The starting design is an 89-residue helical minibinder that lays its second helix across a helix, a strand and the adjoining loops of its target, the UPF0102 protein ENN08_02045 from Bacteroidota. All structures and effects described here are predicted, and none is measured.

Target sequence: MAEHNELGKSGEQIAIEHLTNKGYKILETNWRAGRFEIDIIAQVNKQIIVAEVKTRTSNYLMEPEAAVTKDKRRMLIKAADIYVQRHNIDLEVRFDIISIVISKEEFRINHIEDAFYPMM

Starting design: MDYRRELDELRKLAEYDEEGVFFLRQKVLRIMRDRAEENGNEEEFEEAKERIRKLDKKEFEYYVNGDKFDYPEYVSKLMKIFEEFEKAQ

On binder helix 2, F22 and F23 cover a hydrophobic patch around target I77 and F95, while charged neighbours pair with target K46, R73, R74, D81, D90 and E92. Helix 1 rests on the target's Y117–M119 loop, and helix 3 reaches target D90. This design is the first lead, and each new design is built from the current lead.

The predicted effect of F23Y, Q26L and K27N in helix 2, with Y63E in helix 3, is greatly reduced engagement. In the lead, F23 lies against target F95 and Y117, Q26 hydrogen-bonds to the backbone of target V93, and K27 pairs with target E92. Burying a hydroxyl while removing these polar interactions may be costly, but the variant cannot be placed reliably.

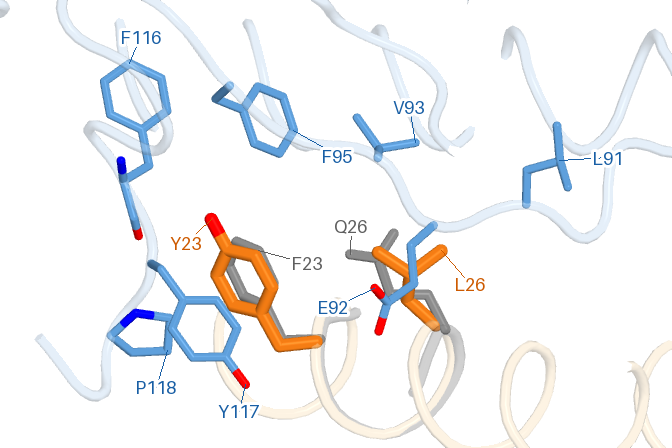
F23Y and Q26L overlaid on the lead's pose near target V93, F95 and Y117, with old side chains gray, new ones orange and target residues blue. These views use one predicted model apiece and draw its polar contacts as dashes; only those that persist from model to model count as bonds in the text.

For L10N and L13N in helix 1, with F22Y, the prediction is, in brief, far worse. The leucines originally meet target M119 and P118, and F22 sits among target I77, V93 and F95. No dependable pose emerges, plausibly because all three substitutions bring polarity to largely nonpolar contacts.

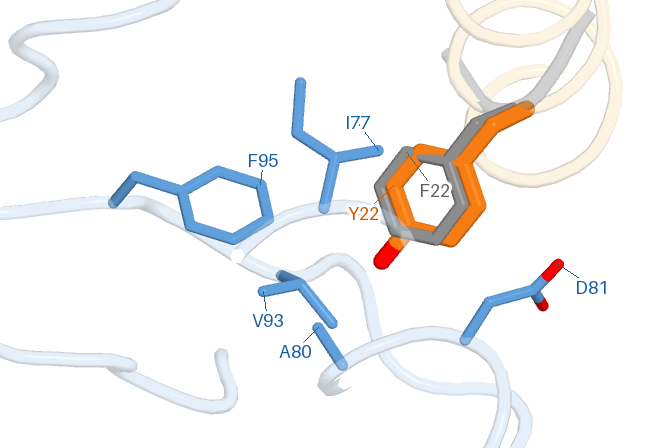
F22Y overlaid on the lead's pose near target I77, V93 and F95.

With E19S, F23V and E37F in helix 2, modelled engagement is much poorer than the current lead's. The glutamates had formed salt bridges with target R73 and K46, which neither replacement can make, and valine lacks the reach of F23. The binding mode becomes uncertain, and the three effects cannot be separated.

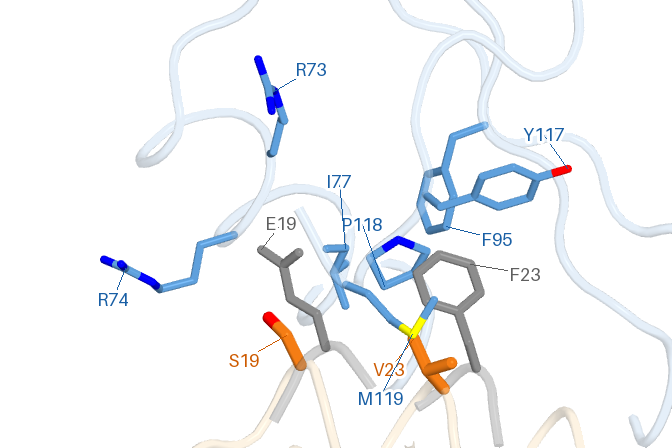
F23V and E19S near target R73, I77 and F95.

If L10I, L13Q, K27M and L29I are made across the first two helices, the binder is expected to bind less well. I10 and Q13 give up the packing on target M119 and P118, and uncharged M27 loses target E92. Position 29 only grazes target D90 either way. A loosened helix 1 may be part of the cost.

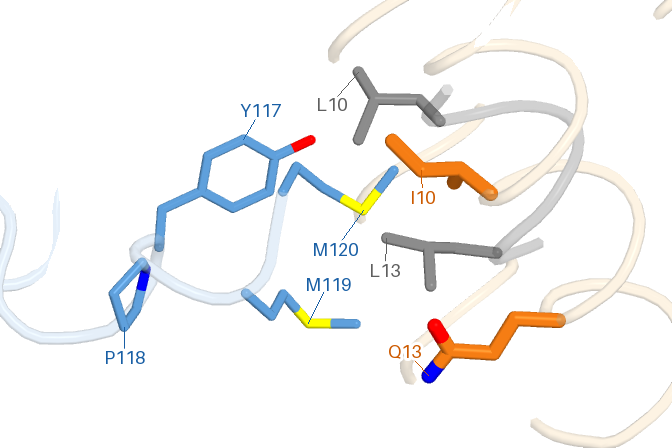
L10I and L13Q beside the target's Y117–M120 loop.

Carrying Q26R in helix 2, the modelled complex appears more stable, and this design becomes the current lead. Glutamine bonded to the backbone of target V93, whereas arginine bonds to the backbones of target I89 and L91 and lies against V84. Its length and multiple hydrogen-bond donors probably suit the carbonyls of this loop.

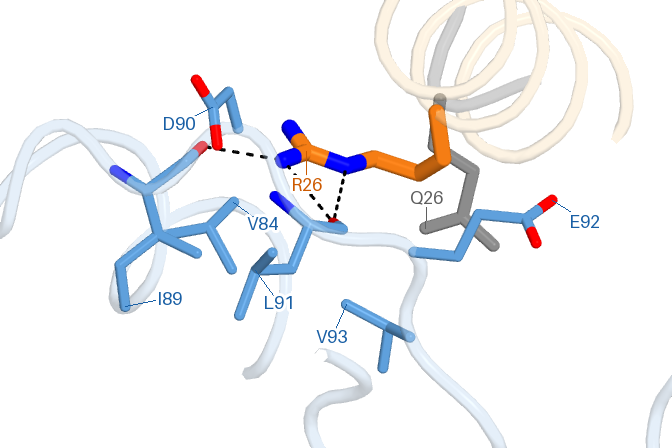
Q26R near target V84, I89, L91 and V93.

Adding E6R in helix 1 and E18Q, E19R and F22M in helix 2 is predicted to make binding far weaker. In the lead, E6 bonds to target Y117, while E18 and E19 pair with target K78 and R73. Removing acids beside this basic surface, along with the F22 ring, is a plausible cause, although there is no trustworthy pose to inspect.

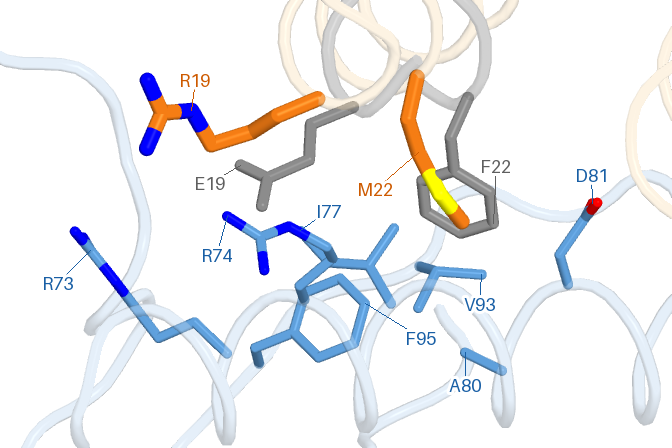
F22M and E19R near target R73, I77 and F95.

The computed effect of E9L, E19V, D56Q and Y63E, spread over all three helices, is improved engagement, and all four are carried forward. L9 keeps the contact with target M120, now through a nonpolar side chain. V19 trades the salt bridge to target R73 for packing on R74, retaining I77. In helix 3, Q56 gains a hydrogen bond to target D81, while E63 largely gives up the tyrosine's contacts with target F36 and K78. No single substitution can be credited.

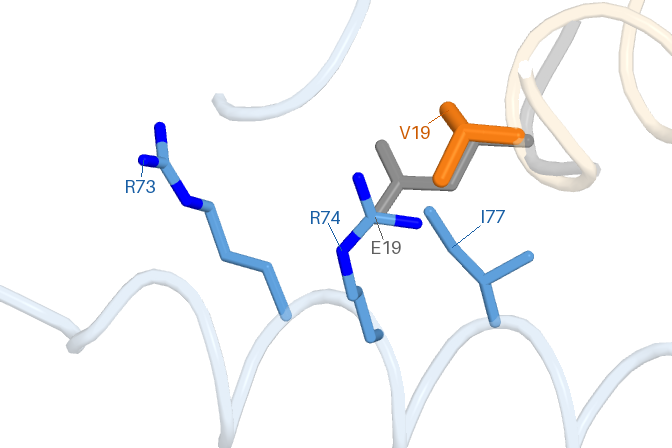
E19V near target R73, R74 and I77.

The computed verdict on L9A, F22V, L29I and the helix 3 substitution K49R is much worse. V22 still touches target I77 and D81 but no longer reaches A80, V93 or F95, and the binder shifts. A9 loses target M120, I29 withdraws from target D90, and R49 keeps the D90 salt bridge but loses target N88. An underfilled hydrophobic patch probably contributes.

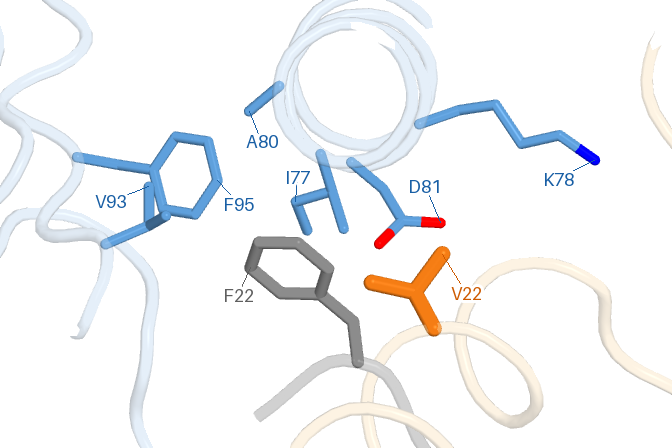
F22V near target I77, A80, V93 and F95.

With D17S, L29Q and R53T in place, the target is predicted to be engaged less well. S17, in the loop before helix 2, loses the aspartate's salt bridge to target R74, and Q29 only skims target D90, where leucine had packed. Position 53 in helix 3 remains marginal to target Q85, so the first two substitutions are the likelier causes.

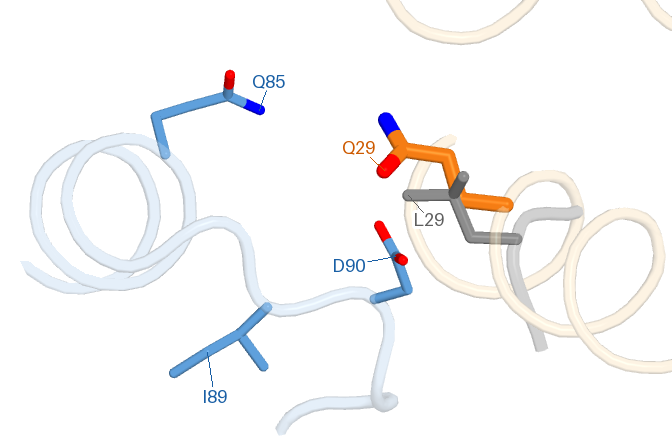
L29Q near target Q85, I89 and D90.

If L29A is made alone, predicted binding is weaker. Alanine scarcely reaches target D90 from helix 2, and elsewhere E37 loses its salt bridge to target K46 and K49 its bond to the target N88 backbone. Leucine's bulk may help seat the binder along this loop.

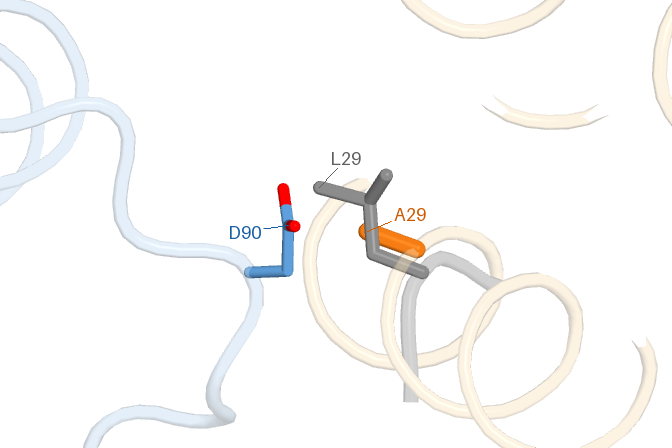
L29A beside target D90.

Carrying E6F and L9V in helix 1, with K49S, the complex appears far less stable in the model. F6 loses the hydrogen bond and packing to target Y117, and V9 no longer rests on target M120. Short, neutral S49 holds neither target N88 nor D90. Two separate edges of the interface thus loosen together.

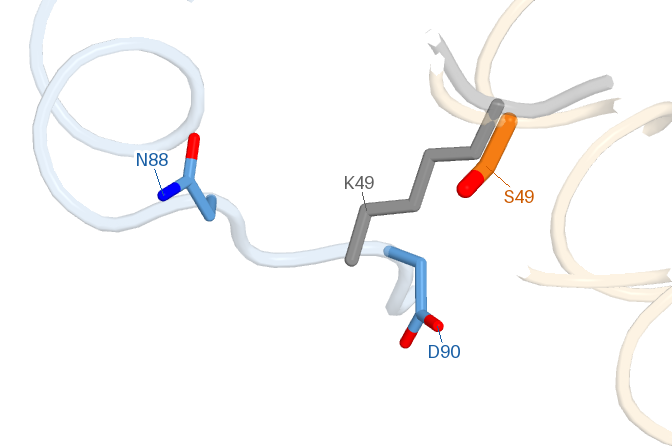
K49S near target N88 and D90.

Adding R30S to helix 2 leaves predicted binding about the same, and the current lead is retained. Serine still touches target E92 but cannot form arginine's salt bridge. That bridge seems dispensable, perhaps because binder D34 now pairs with target K46.

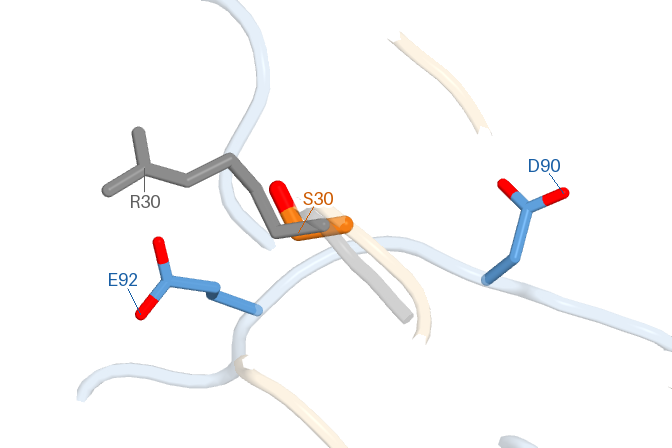
R30S near target D90 and E92.

The predicted effect of F22R and R33Y in helix 2, with K49H, is reduced engagement. R22 leaves the hydrophobic patch and pairs with target D81, as might be expected of a charge that resists burial. Y33 meets target K46 instead of D90, and H49 holds target D90 by a hydrogen bond in place of a salt bridge. The binder shifts, and helix 1 loses contacts with target Y117, P118 and M120.

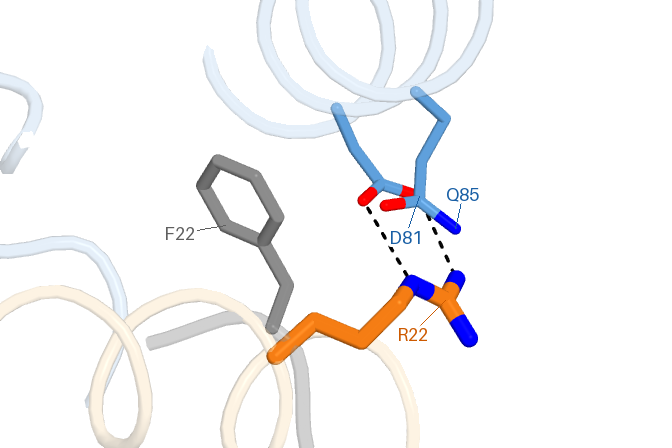
F22R near target D81 and Q85, with the old binder overlaid on the new pose.

Taken together, E6H, R30A and K49L, one in each helix, come out far worse in the prediction. H6 only brushes target Y117, A30 touches target E92 without a salt bridge, and L49 releases target N88 and D90. Since serine is tolerated at position 30, the losses at 6 and 49 are the more probable causes.

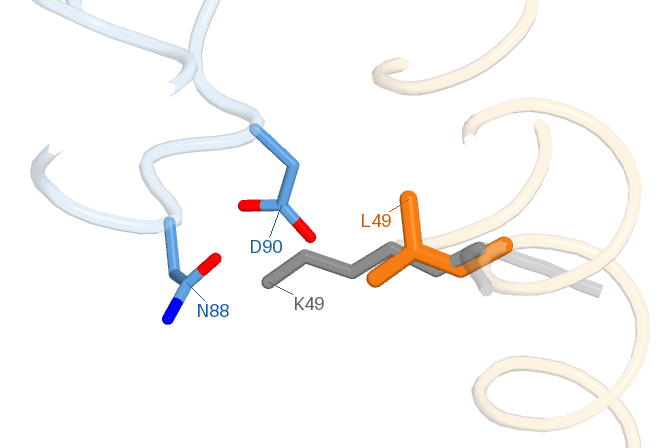
K49L near target N88 and D90.

With R30S, K57D and E59R in place, modelled engagement improves, and this design becomes the current lead. Helix 3 positions 57 and 59 previously made no lasting contact. Now D57 hydrogen-bonds to target Q85 and R59 pairs with target D81, while binder R53 also settles against Q85. S30 exchanges the salt bridge to target E92 for a hydrogen bond. Because R30S alone is neutral, the gain probably depends on one or both charge reversals.

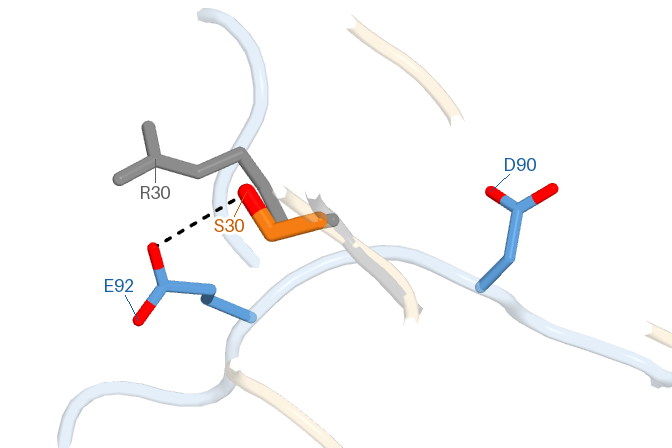
R30S beside target D90 and E92.

If V19E, R26W and S30I are made in helix 2, binding is expected to be much weaker. E19 recovers its salt bridge to target R73, but I30 cannot hydrogen-bond to target E92. W26 spreads over target V84 and D90–V93 without arginine's bonds to the I89 and L91 backbones. Broader packing seems not to replace these polar interactions, although no substitution is isolated.

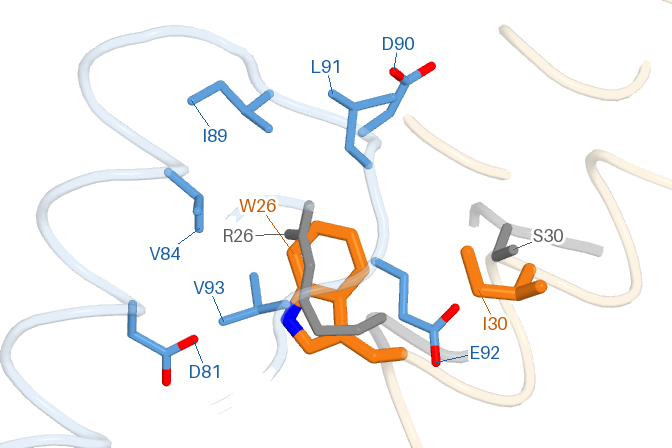
R26W and S30I near target V84, I89, L91 and E92.

Carrying E6K, L9K, E37L and Q56H, the modelled complex appears less stable than the current lead. In helix 1, K6 loses target Y117 and K9 gives up leucine's packing, by now on target M119. L37 in helix 2 cannot pair with target K46. In helix 3, H56 keeps the hydrogen bond to target D81 and adds one to Q85, apparently too little to compensate.

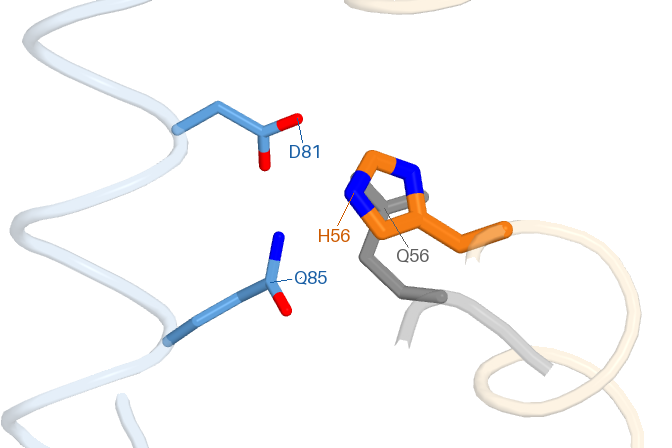
Q56H near target D81 and Q85.

The best design overall carries E9L, E19V, Q26R, R30S, D56Q, K57D, E59R and Y63E. It is predicted to bind far better than the starting design, with a confidently modelled interface.

Final design: MDYRRELDLLRKLAEYDEVGVFFLRRKVLSIMRDRAEENGNEEEFEEAKERIRKLQDKRFEYEVNGDKFDYPEYVSKLMKIFEEFEKAQ

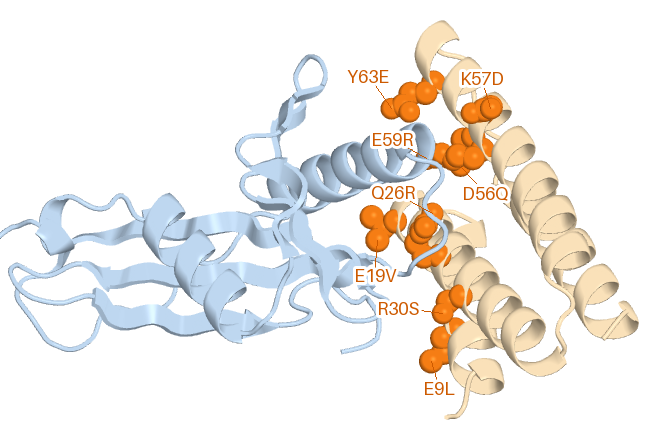
The whole final complex, with the target pale blue, the binder pale orange and side chains that differ from the start as orange spheres.

Against this target, the predictions favor a nonpolar centre bordered by well-matched polar groups. At the centre, binder F22 and F23 cover the patch around target F95, with V19 alongside. The clearest evidence, from single substitutions, supports arginine at binder position 26, bonding to the target's I89 and L91 backbones, and leucine at 29, against target D90. Position 30 accepts serine as readily as arginine.

Combined substitutions suggest the remaining preferences. Helix 1 is best served by E6 at target Y117 and leucines along the adjoining loop. Acids at binder positions 17, 18 and 37 suit target R74, K78 and K46. Helix 3 offers K49 to target N88 and D90, and Q56, D57 and R59 to target D81 and Q85. The predictions disfavor designs that put smaller or more polar residues at 22 or 23, place hydrophobic residues at 26, shorten L29, or replace E6 or K49.